# A Minibinder Against Protein Archease

The target is protein archease from Nitrospirota, or possibly a single domain of it.

Target sequence: MSYRAIDVAGDIGLRAEGKTLEECFVNAGLGLYSLITDINLVKPAQKSEISISEETLEDLLVSFLNELIFQFDAYGFIGREIKLELKEKSLKAEVYGESFNPEKHERKLLVKAATYHNLVLKKENDYWIAEIIFDI

Starting binder sequence: NKEERYLKKDIKWVKKMMKKYEQAFEEAMKKTTDPEEKEKIAIKFEPIQSYVQARLEKAERELEEVESQ

In silico complex, binder last:
Amino acid sequence: MSYRAIDVAGDIGLRAEGKTLEECFVNAGLGLYSLITDINLVKPAQKSEISISEETLEDLLVSFLNELIFQFDAYGFIGREIKLELKEKSLKAEVYGESFNPEKHERKLLVKAATYHNLVLKKENDYWIAEIIFDI
Amino acid sequence: NKEERYLKKDIKWVKKMMKKYEQAFEEAMKKTTDPEEKEKIAIKFEPIQSYVQARLEKAERELEEVESQ
Repeated sequence: MSYRAIDVAGDIGLRAEGKTLEECFVNAGLGLYSLITDINLVKPAQKSEISISEETLEDLLVSFLNELIFQFDAYGFIGREIKLELKEKSLKAEVYGESFNPEKHERKLLVKAATYHNLVLKKENDYWIAEIIFDI
Repeated sequence: NKEERYLKKDIKWVKKMMKKYEQAFEEAMKKTTDPEEKEKIAIKFEPIQSYVQARLEKAERELEEVESQ
């Protein structure tokens, strides 16, 4: 269950797992936010909505994570909870969080982008596994 | 031995994100006429737009090198 930071040959990344593909995507999103700040200090007070479609599940994962980065970069939005629905190669998500506040939230990593480098998205037995390398 | 497919996907994604950041920048600029606020917005977006542009140029160079092999 859940997510953790990984180091692949000096590159910072994330490993996320889930019993379903949706749970795996949720955990990847929460893992990303946890690289940026301590998400336990983020209140789920505001909602941001995401709707994307891509050609493959790998593309969908990369697009999803980069949308979260975009919303942080452009609007300062940082998430605490994610509800996510996948239909084929389409994703709809509701992210609950708030505006990043330096008086309240510690800025950890500067995450510039999710990349395709060493990207893993696979089902192993009863679990989905994602590994993503970020550009820092 | 990089895969051409990953480079092409990266370029497609980067172009999409450039457009999104440009739109967000333009929307922010429209909300104010104050030159000091416009400067703050420009300072905020410049590193992001520079990064995305540099990433696009790098990916395009790498793809050209692979295709010329």

All structures and outcomes described here are computed by a model, and none has been tested in the laboratory.

## The helical surface from F70 to A74

The first mutant carries Y21->V, in the binder's first helix. In the starting design, which serves as the template, Y21 lies against the target's F70 and D73 and forms a hydrogen bond with D73. Once the substitution is made, the binder is predicted to grip the target more loosely than the template does. Valine keeps the contact with F70 but no longer reaches D73, while the binder's A24 picks up the target's Y75. The likely cost is the loss of a long ring that both covers surface and presents a hydroxyl to the aspartate. Y21 stays.

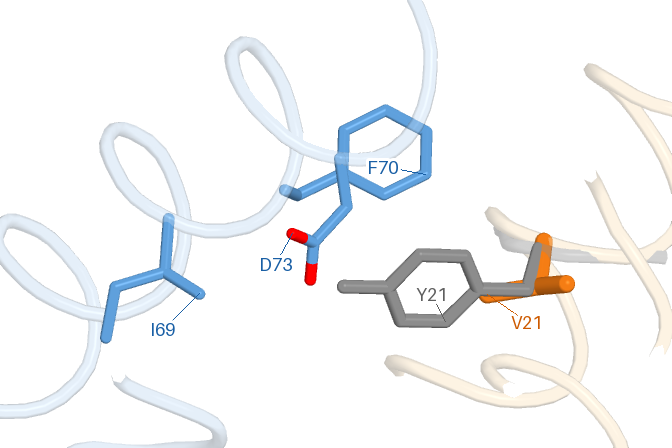
Y21->V beside the target's I69, F70 and D73, with the old side chain in gray, the new one in orange and target residues in blue, as in all the close-ups. Each close-up shows one of several predicted models, with close polar atoms joined by dashes; the discussion ignores those that don't recur across predictions.

In the binder's second helix, F45 rests on the target's A74, and the next mutant makes the substitution F45->H. In this binder, the change reduces predicted binding. Histidine finds no lasting contact with the target. An alanine methyl group offers only an apolar surface, which probably suits phenylalanine better than a smaller, more polar ring. The template keeps F45.

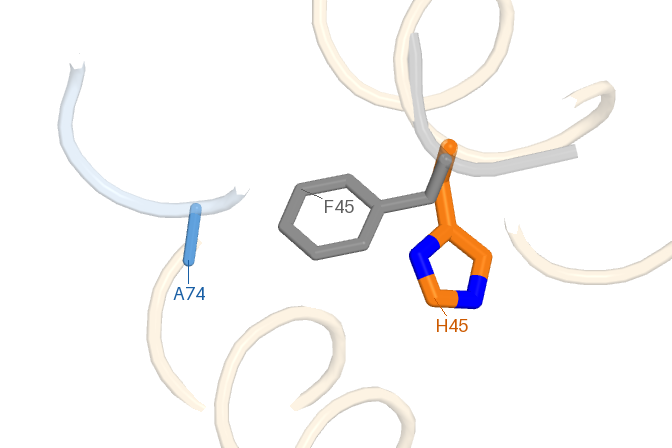
F45->H, shown with the target's A74.

## The strand residues K112, A113 and D135

It is through Y51->L that the binder is next modified. Y51, also in the second helix, packs against the target's K112, A113 and D135 and hydrogen-bonds to D135. The modelled affinity falls sharply. Leucine retains only K112. New contacts appear elsewhere, from the binder's D10 to the backbone of the target's Y116, from its M17 to N66, and from its R55 to D135 as a salt bridge, but they do not compensate. A wholly apolar side chain may be poorly suited to a site bordered by charged groups. The mutant is discarded.

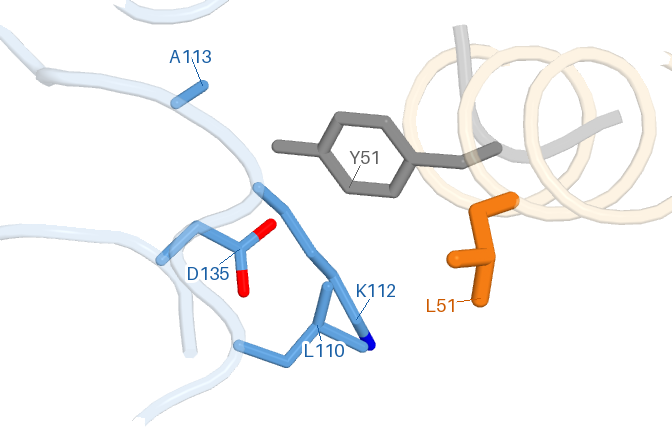
Y51->L among the target's L110, K112, A113 and D135.

Y51->R replaces the same tyrosine, with its packing on the target's strands and its bond to D135. As for this substitution, the model has the binder ending up bound about as well as before. Arginine lies along the target's K112 and forms a salt bridge with D73. Its charged tip plausibly makes up for the lost hydroxyl by finding a different aspartate. With no advantage gained, Y51 remains.

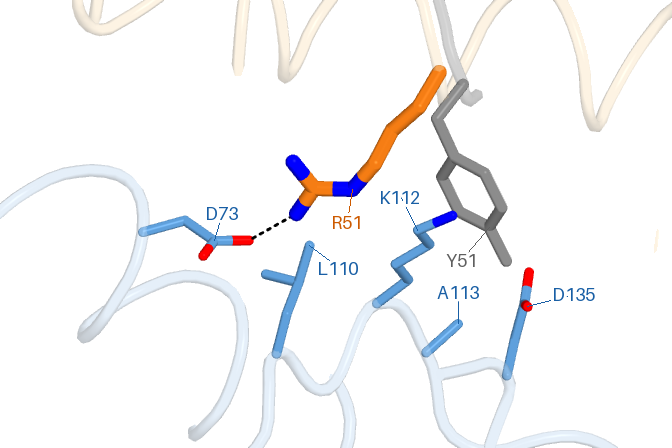
Y51->R with the target's D73, L110, K112, A113 and D135.

## The Y116 loop and the A74 patch

Y6->W alters a residue near the start of the binder's first helix that has no stable contact with the target in this template. Per the model, binding moves neither up nor down. Tryptophan reaches the target's Y116, H117 and N118, and the binder's M17 comes against N66. Added contact need not mean added affinity: a ring at the rim of an interface may stay too exposed to water to contribute much. The substitution is not kept.

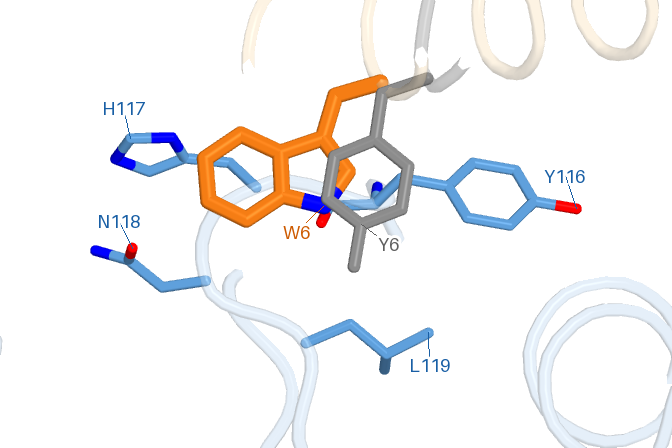
W replacing Y at binder position 6, next to the target's Y116, H117, N118 and L119.

The mutant F45->E returns to the phenylalanine that covers the target's A74. With this substitution in place, the binder is expected to hold the target less tightly than the template does. Glutamate, like histidine, makes no persistent contact. Both results suggest a preference for a hydrophobic side chain, and a carboxylate would also be an awkward neighbor for the target's nearby D73. F45 is again retained.

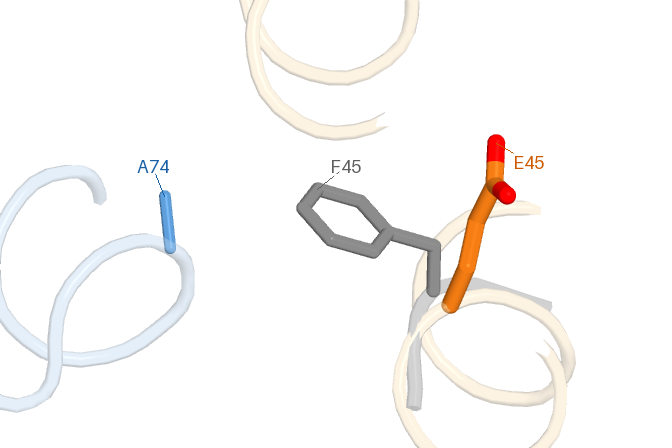
F45->E, shown with the target's A74.

## The binder's first helix and its neighbors

M17->Y changes a residue midway along the first helix, where methionine touches the target's F70 alone. In this binder, the substitution boosts predicted binding. Tyrosine packs on the target's N66, E67 and F70, and forms hydrogen bonds with both the side chain and the backbone of E67. The gain probably comes from matching a mixed surface, with a rigid ring for the apolar part and a hydroxyl for the polar part. This mutant becomes the template.

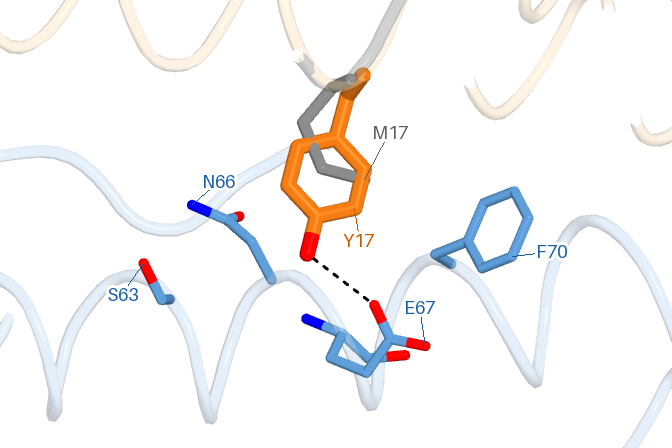
M17->Y against the target's S63, N66, E67 and F70.

It is through Y6->F that the new template is modified, at a tyrosine that now rests on the target's Y116. The computed affinity holds steady. Phenylalanine, which lacks only the hydroxyl, makes no sustained contact with the target. Since the contact can be lost without penalty, it seems to bear little load. Y6 stays.

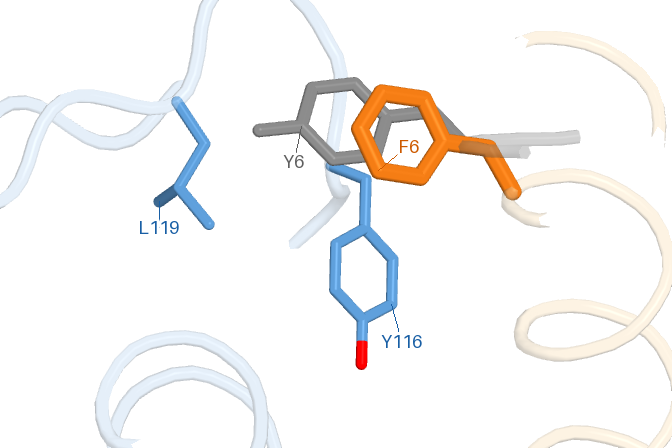
Y6->F near the target's Y116 and L119.

W13->L replaces a tryptophan in the first helix that packs against the target's N66 and A113. As for this substitution, the binder ends up binding better in the prediction. Leucine only grazes the target's V62, S63, N66, A114 and Y116, while the binder's Y17 gains a hydrogen bond to the backbone of S63. Such light contacts hardly explain the improvement by themselves. One possibility is that the smaller side chain lets the helix settle more comfortably than the bulky indole allows. L13 joins Y17 in the template.

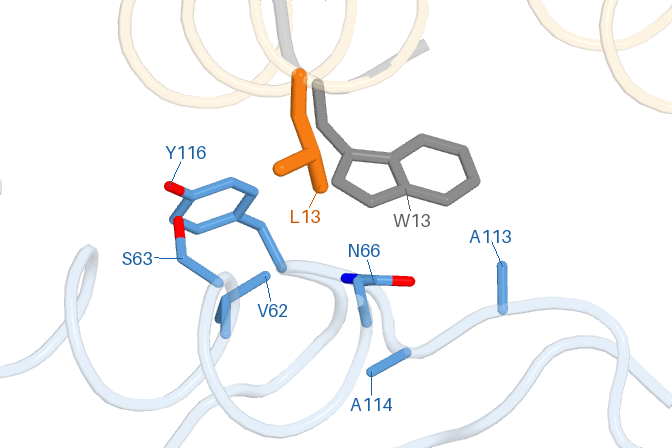
W13->L surrounded by the target's V62, S63, N66, A113, A114 and Y116.

The binder's K16 forms a salt bridge with the target's E54, and the next mutant carries K16->R. Relative to the template, modelled binding moves in neither direction. Arginine preserves the bridge and adds a hydrogen bond to the target's S63, but the binder's Y17 loses its bond to the backbone of that serine. The charge is conserved, and the exchange of polar contacts appears to be an even one. K16 is retained.

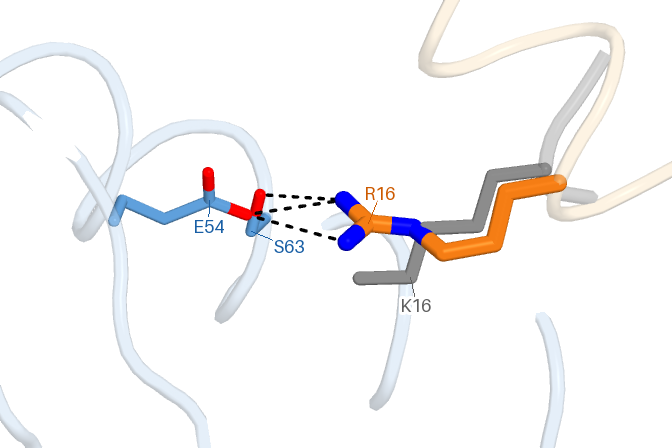
K16->R with the target's E54 and S63.

E27->K reverses a charge farther along the first helix, where glutamate only brushes the target's Y75. Once it is made, the binder is predicted to grip the target about as tightly as the template does. Lysine has no regular partner on the target. The position probably faces mostly solvent, where either charge is acceptable. The template is unchanged.

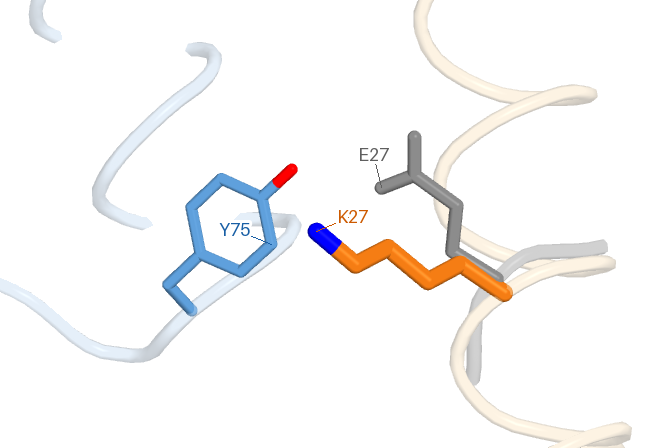
E27->K near the target's Y75.

K12->F puts an aromatic ring in place of a binder lysine that is in marginal contact with the target's E55. In this binder, the substitution does not alter predicted binding. Phenylalanine does not settle on the target. The salt bridge from the binder's K16 to E54 also disappears, as does the bond from its Y17 to the S63 backbone, which suggests that these polar links are dispensable. K12 stays.

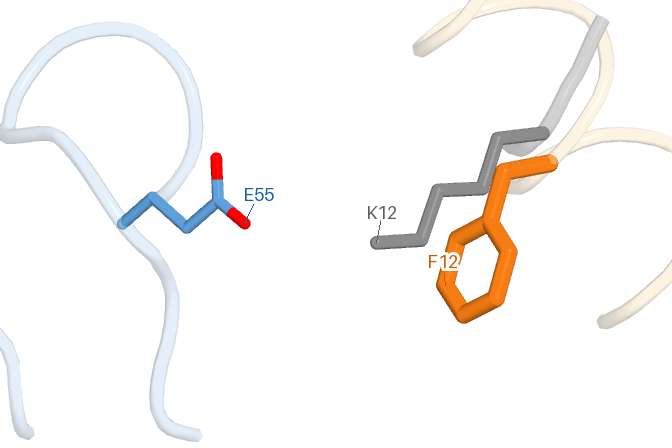
K12->F near the target's E55.

## The acidic residues D73 and D59

It is through I48->N that the binder's second helix is next modified, at an isoleucine that packs against the target's D73. The predicted affinity falls. Asparagine still touches D73 and even forms a hydrogen bond with it. That bond may do little more than replace bonds to water, while the apolar bulk of isoleucine is lost. Asparagine is also a poor helix former. I48 is kept.

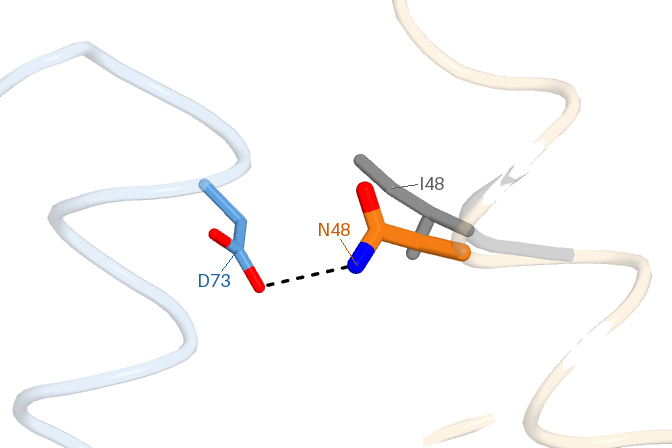
I48->N beside the target's D73.

K9->A shortens a lysine in the first helix that makes a salt bridge with the target's D59 and lies against Y116. As for this mutant, it is computed to bind better than the template. Alanine gives up the bridge but keeps the contact with Y116. The binder's D10 now packs on Y116 too, and its L13 sits more firmly on the target's S63 and N66, although the links from the binder's K16 to E54 and its Y17 to the S63 backbone are lost. A small, helix-favoring residue may permit a closer fit that is worth more than exposed ion pairs. A9 is carried forward with L13 and Y17.

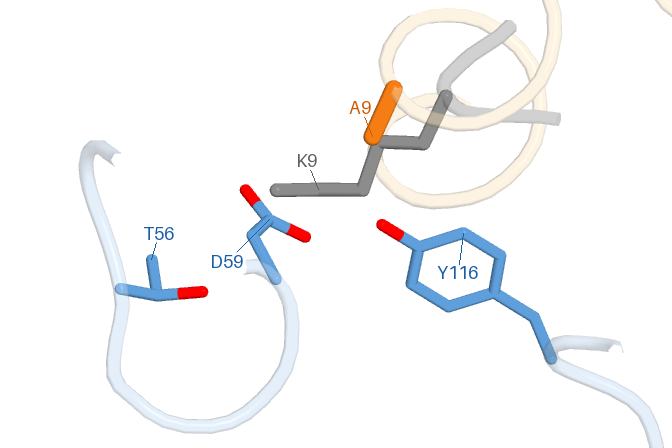
K9->A with the target's T56, D59 and Y116.

## The rim of the interface and the strand site

Y6->L exchanges the binder's ring on the target's Y116 for an aliphatic side chain. Per the model, binding stays level with the template. Leucine also packs on Y116, and the binder's K16 gains a hydrogen bond to S63. Meanwhile the binder's L13 loses touch with N66, and its R55 loses a bond to the backbone of the target's A114. With tryptophan, phenylalanine and leucine all tolerated, position 6 appears to be unselective among large hydrophobic residues. Y6 remains.

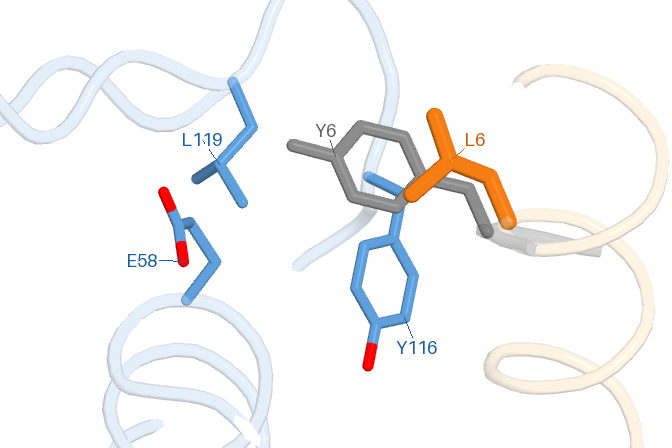
Y6->L near the target's E58, Y116 and L119.

K44->Y replaces a lysine in the second helix that hydrogen-bonds to the backbone of the target's A74. After the substitution, the binder's expected grip is about as tight as the template's. Tyrosine bonds to the backbone of the target's D73 instead and packs on that residue, while the binder's F45 loses its contact with A74. The gains and losses may cancel, or F45 may matter partly for the binder's own packing. The mutant is not adopted.

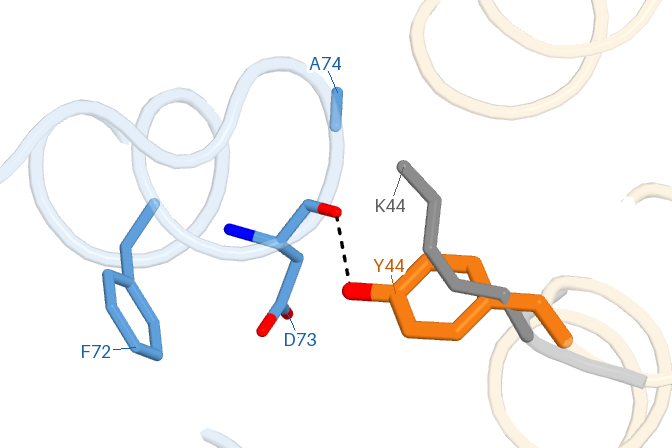
K44->Y with the target's F72, D73 and A74.

Y51->N revisits the tyrosine that spans the target's K112, A113 and D135 and hydrogen-bonds to D135. In this binder, the substitution leaves predicted binding essentially unaltered. Asparagine touches only K112, and the binder's R55 loses its bond to the A114 backbone. Leucine also kept only K112 and fared far worse, so contacts do not explain the difference. Polarity may be what the site requires, although leucine was tried in an earlier template. Y51 stays.

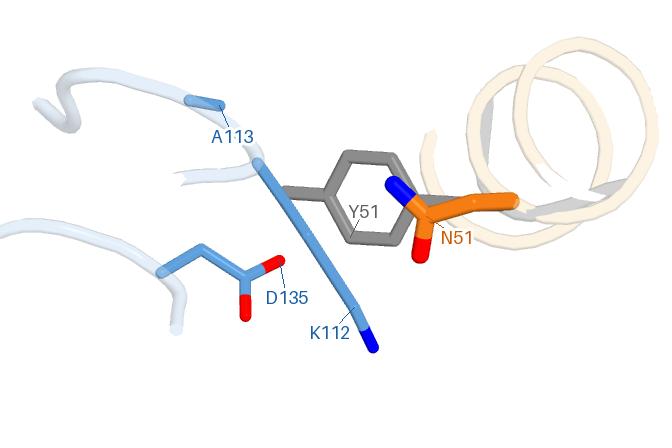
Y51->N with the target's K112, A113 and D135.

## The assembled interface

The best design overall combines M17->Y, W13->L and K9->A. It is predicted to bind far better than the starting design, and the model is confident of its interface.

Final binder sequence: NKEERYLKADIKLVKKYMKKYEQAFEEAMKKTTDPEEKEKIAIKFEPIQSYVQARLEKAERELEEVESQ

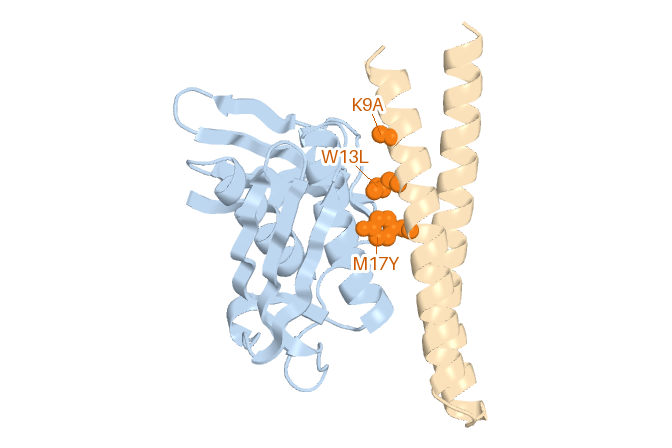
The whole final complex, with the target in pale blue, the binder in pale orange and the side chains that differ from the start as orange spheres.

## What the target asks of a binder

The predictions favor a binder that covers the target's helical surface from N66 to A74 with rings and apolar groups. Tyrosines at binder positions 17 and 21 flank the target's F70 and hydrogen-bond to E67 and D73, respectively. Hydrophobic residues suit the facing helix, with F45 on the target's A74 and I48 on D73. Toward the target's S63 and Y116, the model prefers less bulk, with leucine at binder position 13 and alanine at 9.

Binder position 51, facing the target's K112 and D135, appears to need a polar group, whether from tyrosine, arginine or asparagine. Positions 6, 12, 16, 27 and 44 tolerate the substitutions tried, with no predicted gain.

The predictions argue against valine at 21, polar replacements at 45 and 48, and especially leucine at 51. They also give little reason to add contacts at the rim or to preserve every salt bridge, since fit along the central helical surface seems to count for more.